The starting design was a nanobody set against a DUF302 domain-containing protein from Hyellaceae. It lay across a helical face of the target, with its CDR3 loop reaching a neighboring strand. All structures and binding outcomes described here were predicted by computer, and none was measured.

Target sequence: MNSSLKFFLPILAISLASYGMNLQDNGLVTLASPYSVKETSDRLSAMIDEKSLTLFARIDHSKNAQNADLELNPTELLIFGNPQVGTPLMNCSITTAIDLPQKILVYQDEDRQTQIAYNQPEYLKQRHNIQGCDQVLDKVHTALKGIAEAATK

Starting nanobody: QVQLQESGGGLVQAGGSLRLSCAASGNLSSVVLMGWYRQAPGKEREFVAGIFRDGVTDYADSVKGRFTISRDNAKNTVYLQMNSLKPEDTAVYYCAVHLPSDDPSGRLKKYWGQGTQVTVSS

Predicted structure:
Amino acid sequence: MNSSLKFFLPILAISLASYGMNLQDNGLVTLASPYSVKETSDRLSAMIDEKSLTLFARIDHSKNAQNADLELNPTELLIFGNPQVGTPLMNCSITTAIDLPQKILVYQDEDRQTQIAYNQPEYLKQRHNIQGCDQVLDKVHTALKGIAEAATK
Amino acid sequence: QVQLQESGGGLVQAGGSLRLSCAASGNLSSVVLMGWYRQAPGKEREFVAGIFRDGVTDYADSVKGRFTISRDNAKNTVYLQMNSLKPEDTAVYYCAVHLPSDDPSGRLKKYWGQGTQVTVSS
């Protein structure tokens, strides 16, 4: 009589090392700022105006959390653009509109360092299957990069 | 509130230099950016150069390496040194400052000077 052999395989939880997984795989560009979240957001607002873009909203998530008796590190979202940039992208793929206007996040990370983040244009291209708009995507990339770098240097 | 006065414009030969000044009055303790814009006939006003409160600068590509923005905090004055001038630099130059505001959208308040004419002849 052969007894049934039950194999208890230990589940080896292979944690993927986070240092390789955070290298732009989430569709974000991040950039450190030497300034506070408020000052970084003020500087970004000036650069947005400098590029003849419109700031539509500046949302203070940490203020909203405080008003709800919740804790959140300083976190602000700037929503901006203009129709001359956004409309060509939407004409290439209308679902792009769910991610427009463009946004820059300004936040204090776990180490109390100010960071900014924005969506990679390549992420938007892949998400929305954008075809035939590479020149527009390149202009968006250049504008976002220029605004972010000027405000944080 | 804030008042801006430009000076230093004029007529200059191509390859020459001019220095613009913008004297600001009022409370500038919260200023975010001071800068220069220009408007040529029949064109929209465009950014030229800006300087943050801490002295960090930004330039339009068309003027990099030729123009230098600086400020004197004690005098509340911003300067634009314009070297290697070209006929394409011909415009009215405006000083501007950006300040925080109560605007619900979060937009900064922008104050303008009256402008100073720069004419670069060939």

Residues are numbered sequentially along each chain, without an antibody numbering scheme. The target's helix offered a nonpolar patch, A46 and M47, surrounded by the charged D42, R43, D49 and E50. Binder residues L33, F52 and L108 gathered around this patch. On one side CDR2 met the target's Y35, E39 and K153, and on the other CDR3 met the strand running from L55 to R58. Each step altered the best design so far, called the template, and was compared with it.

The first step was V32F/S105T. Binder V32, in CDR1, rested against target D42, while S105, in CDR3, shared a main-chain hydrogen bond with target R58. The predicted effect was strongly negative, and the template was kept. The variant had no reliable binding pose. A phenyl ring may have been too large for the valine's place, or a branched threonine may have disturbed the loop, but the two effects could not be separated.

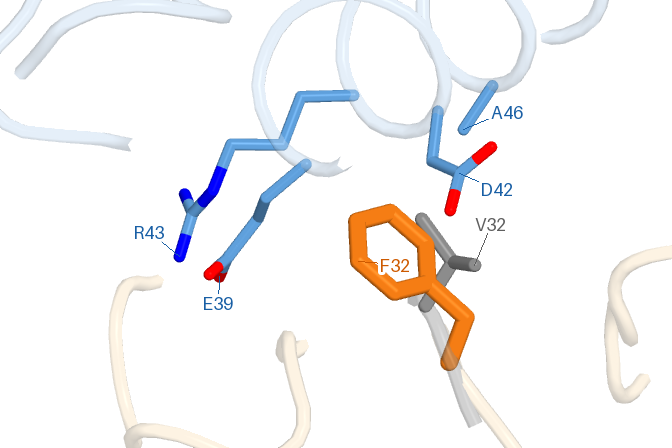
V32F near target E39, D42, R43 and A46, with the old side chain in gray, the new one in orange and target residues in blue. The close-ups each come from a single predicted structure, whose polar contacts are dashed; the text counts only contacts that most of the models share.

F52L/T57I altered CDR2, where the ring of F52 lay against target R43 and M47 and the backbone of T57 hydrogen-bonded to target K153. The pair was computed to be highly unfavorable and was dropped. No convincing complex emerged. Leucine is hydrophobic but lacks the flat face that an aromatic ring presents to arginine and methionine, which could explain the loss, although T57I may have contributed.

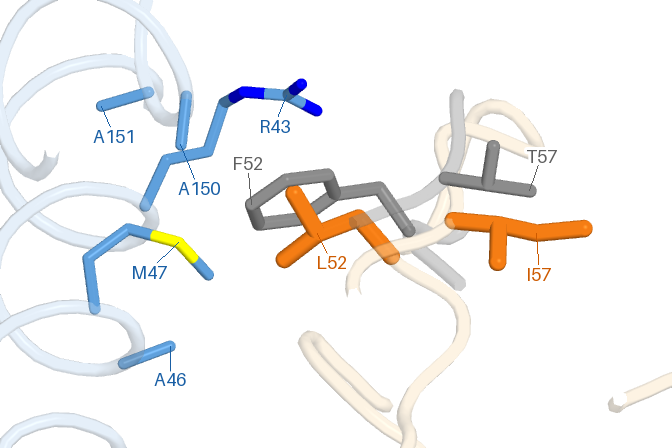
F52L and T57I with target R43, A46, M47, A150 and A151.

Next came G106D/K110A in CDR3. G106 only grazed target S45, L55 and R58, whereas K110 lay against target D49 and formed a salt bridge with it. These changes were expected to reduce affinity sharply, so the template stood. The variant could not be placed with confidence. Alanine cannot make the salt bridge, and aspartate adds bulk and charge where glycine allowed a close approach, so either might have been responsible.

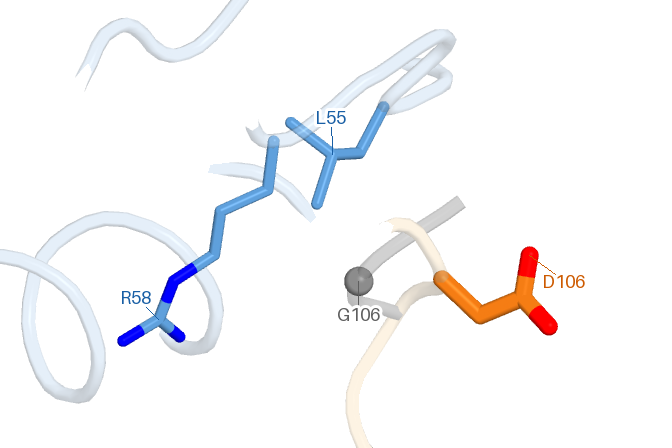
G106D beside target L55 and R58.

F52A/D58N replaced the ring that covered target R43 and M47, along with a CDR2 aspartate that sat near the like-charged target E50. The predicted effect was negative and large, and neither change was kept. The pose was again uncertain. Any relief of charge repulsion by asparagine was probably outweighed by removing most of the side chain at position 52.

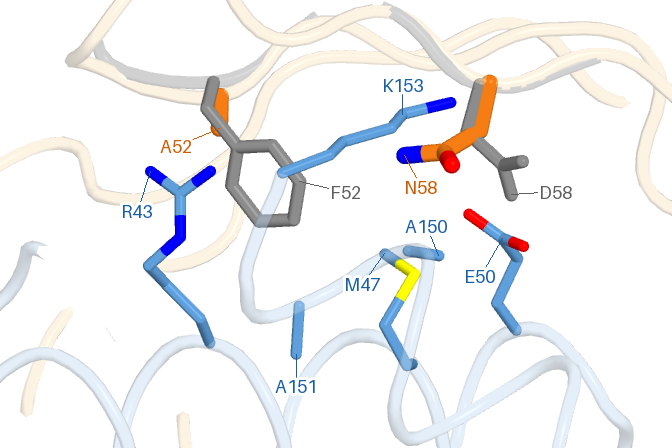
F52A and D58N, laid onto the template's pose, with target residues including R43, M47, E50 and K153.

S105D/R107M concerned the part of CDR3 facing the target's strand. S105 had its main-chain bond to R58, and R107 leaned on L55 while hydrogen-bonding to that residue's backbone. This combination was computed to be favorable and became the template. M107 packed against both L55 and A57 of the target. D105 made little contact with R58, but the backbone of binder G106 now bonded to it. Binder L108 also reached target D42, while H98 lost its packing against D49. Methionine plausibly suited the nonpolar strand surface better than a charged arginine, though the credit belonged to the pair.

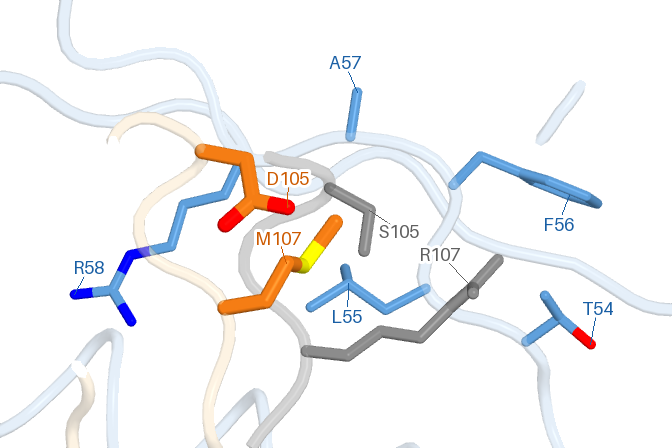
S105D and R107M along the target stretch from T54 to R58.

The following step, H98F, changed a CDR3 histidine that in the new template touched target A46 and hydrogen-bonded to D49. It was expected to enhance affinity, and it was carried forward. F98 packed against both A46 and D49, and the binder's framework residue Y37 now gave D49 a hydrogen bond. Some packing was lost elsewhere, between binder V32, L33 and K110 and target R43, M47 and D49, respectively. The likely gain was better burial of the small, nonpolar A46 without leaving D49 short of polar partners.

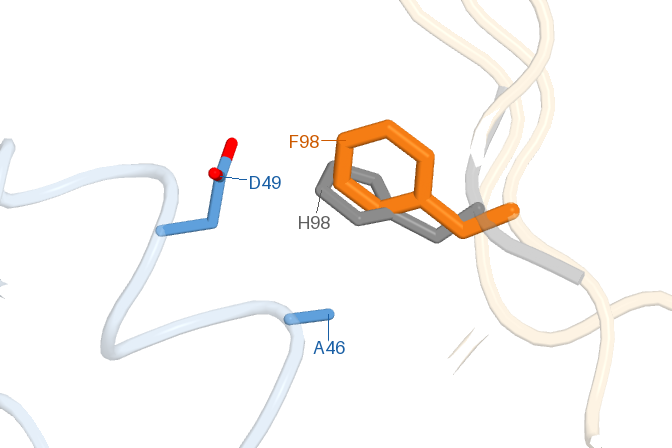
H98F next to target A46 and D49.

L33N/P100L changed a CDR1 leucine resting on target A46 and a CDR3 proline that just brushed target K38 and D42. The pair was computed to be very unfavorable and was discarded. It yielded no dependable pose. The changes put a polar amide against a nonpolar patch and a hydrophobic side chain beside charged residues, and either mismatch could have mattered.

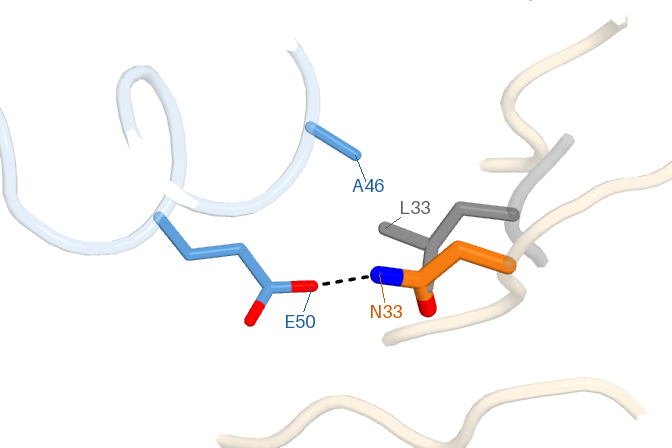
L33N with target A46 and E50.

R53S/P100S replaced the same lightly engaged proline, together with a CDR2 arginine that formed a salt bridge to target E39. The predicted effect was positive, and this variant became the template. S53 had no lasting contact with the target, but S100 hydrogen-bonded to D42. Its neighbors also engaged target K38, S101 through a backbone hydrogen bond and D102 through a salt bridge. Replacing the rigid proline probably let the loop settle against the helix, although neither change was tested alone. The bridge to E39 was evidently dispensable in this setting.

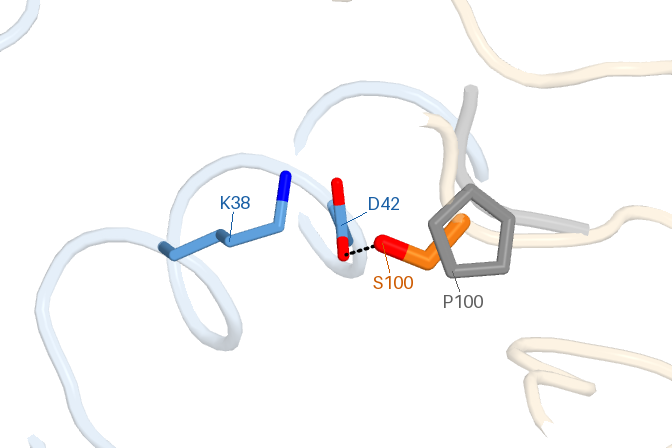
P100S with target K38 and D42.

In S100R/M107R, arginine replaced both the serine bonded to target D42 and the methionine lying on target L55 and A57. A large reduction in affinity was expected, and the template remained. R100 formed a salt bridge with D42, but it also pressed against the positively charged K38, which lost its bonds to binder S101 and D102. R107 bonded to the backbone of L55 and F56 and still touched L55, but no longer packed on A57. The new polar bonds apparently did not repay the disruption around K38 and the reduced nonpolar contact.

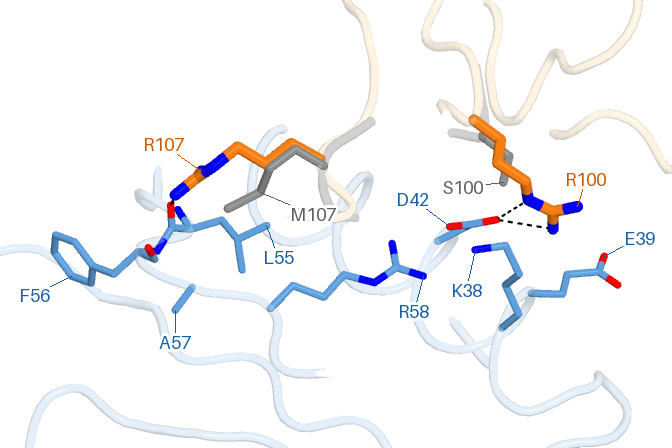
S100R and M107R with target residues including K38, D42, L55, F56 and A57.

F52E changed only the phenylalanine lying over target R43 and M47. It was computed to be strongly unfavorable and was not adopted. No trustworthy pose was found, even though glutamate could in principle pair with arginine. This single change isolated position 52 and, in agreement with the leucine and alanine variants, suggested that the site needed a broad hydrophobic ring.

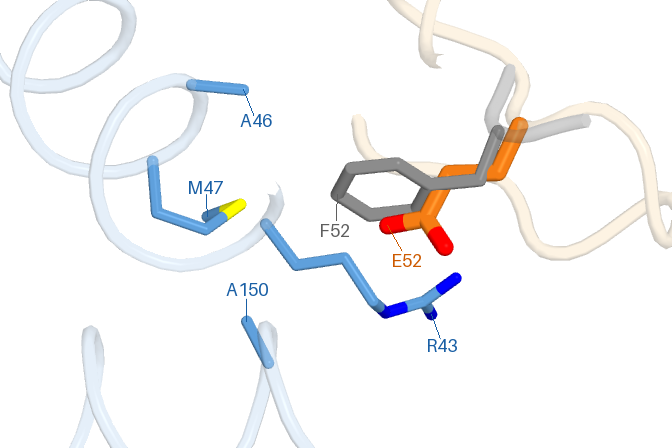
F52E, laid onto the template's pose, with target R43, A46, M47 and A150.

D58S removed the binder's negative charge next to target E50. The predicted effect was essentially neutral, so the template kept its aspartate. S58 hydrogen-bonded to E50, while binder T57 lost its backbone bond to target K153. The gain and loss may have canceled, or the original repulsion may have been mild.

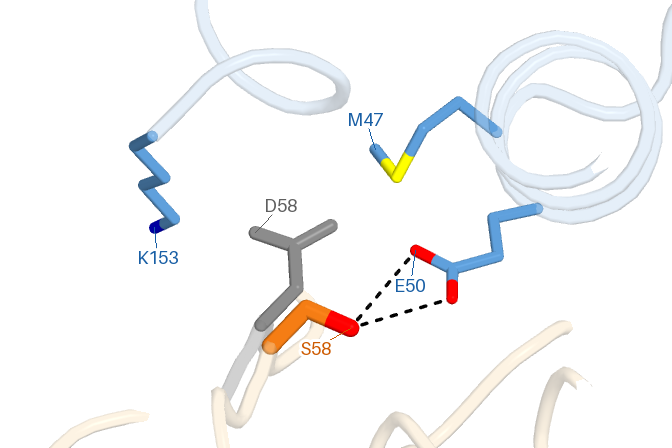
D58S with target M47, E50 and K153.

D54E/S101D involved two polar anchors. In CDR2, D54 hydrogen-bonded to target Y35 and formed a salt bridge with R43, and in CDR3 the backbone of S101 bonded to target K38. The predicted effect was heavily negative, and both changes were set aside. E54 kept the salt bridge but merely rested against Y35, and D101 hardly reached K38. The bond from binder T57 to K153 also disappeared. New contacts, from F52 to target A46 and from S100 to K38, did not compensate. These anchors probably depended on precise geometry, which even a charge-preserving extension could upset.

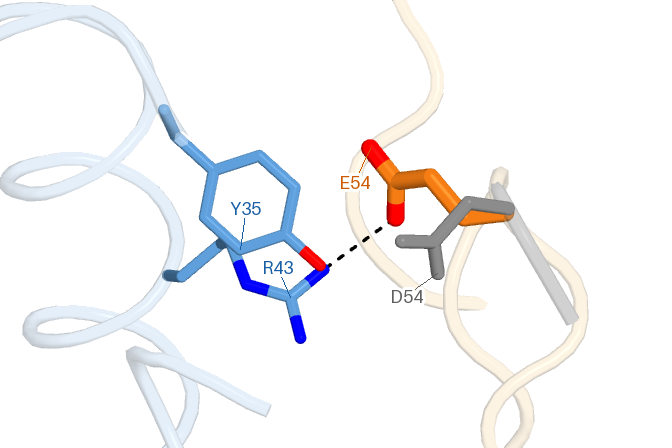
D54E with target Y35 and R43.

L108P changed the CDR3 leucine nestled against target D42, S45 and A46. This was expected to reduce affinity greatly, and leucine stayed. P108 touched L55 instead of the helix. Binder S100, D102 and G106 lost their bonds to target D42, K38 and R58, respectively, although V32 regained packing on R43 and K110 on D49. Such widespread losses suggested that proline both removed a hydrophobic anchor and reshaped the loop.

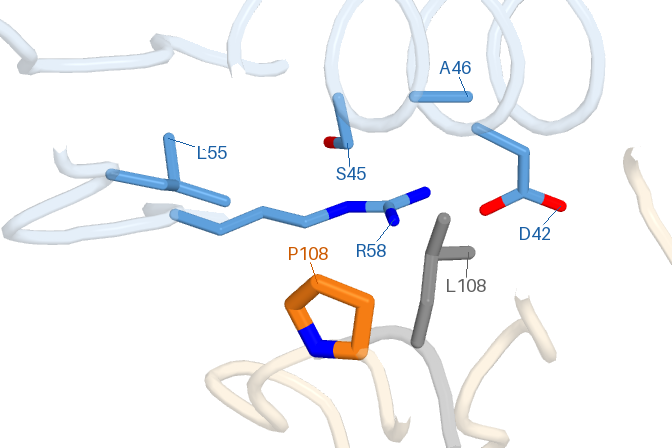
L108P with target D42, S45, A46, L55 and R58.

S30G altered a CDR1 serine with no persistent target contact. Computed affinity was about the same, and the template was unchanged. Glycine made no steady contact either, as would fit a position outside the interface.

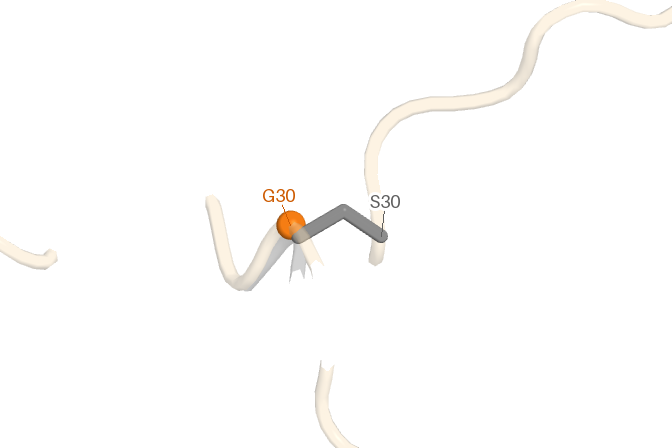
S30G, with no target residue close enough to be drawn.

L33V/D58L changed the leucine on target A46 and the aspartate near target E50. The pair was computed to be unfavorable and was not retained. V33 scarcely reached A46 and E50, L58 packed against target M47, and binder T57 lost its bond to K153. Since D58S had lost that bond without a net penalty, the shorter side chain at 33 was a plausible cause, but a cost from L58 could not be excluded.

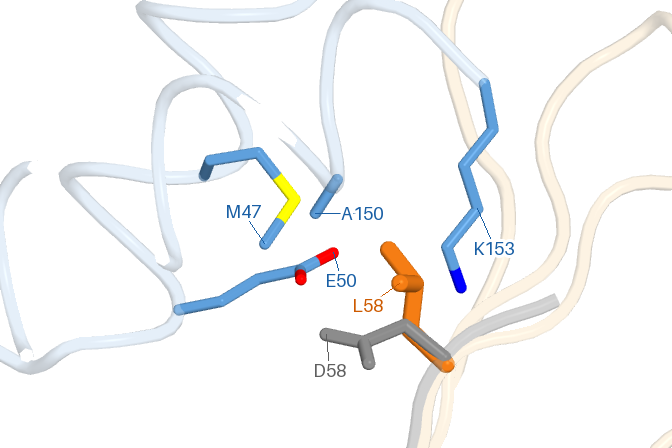
D58L with target M47, E50, A150 and K153.

The best design overall was the template carrying R53S/H98F/P100S/S105D/R107M. Its interface was modelled with confidence, and it was predicted to be far better than the starting nanobody.

Final nanobody: QVQLQESGGGLVQAGGSLRLSCAASGNLSSVVLMGWYRQAPGKEREFVAGIFSDGVTDYADSVKGRFTISRDNAKNTVYLQMNSLKPEDTAVYYCAVFLSSDDPDGMLKKYWGQGTQVTVSS

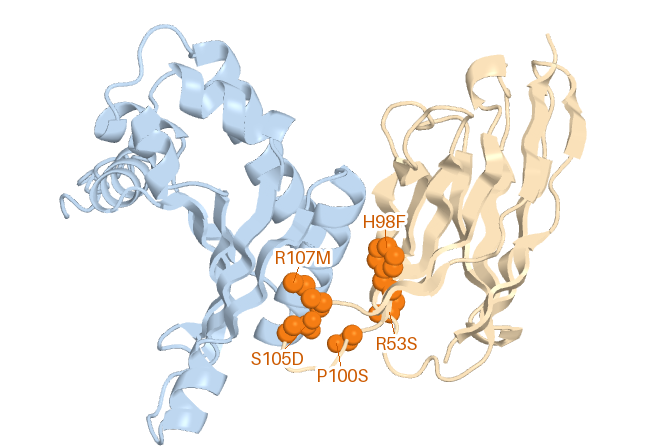
The final complex, with the target in pale blue, the binder in pale orange and the side chains that differ from the start as orange spheres.

Taken together, the predictions favored a hydrophobic center on the target's helix: phenylalanine at binder position 52 over R43 and M47, phenylalanine at 98 over A46 and D49, and leucine at 108 against D42, S45 and A46. Single changes supported each of these. Paired changes gave weaker support for keeping leucine at 33 on A46 and for methionine at 107 on the strand's L55 and A57.

Around that center, the predictions favored well-fitted polar partners. A small serine at binder position 100 met target D42 and left S101 and D102 free to engage K38. Binder D54 met Y35 and R43, Y37 and K110 met D49, and the G106 backbone met R58. Position 30 tolerated glycine, and 58 tolerated serine. The changes to avoid were loss of the ring at 52 and proline at 108, and less certainly bulky residues at 100 or shorter ones at 33. On this target, added charge was a poor predicted trade whenever it displaced good packing or an existing set of hydrogen bonds.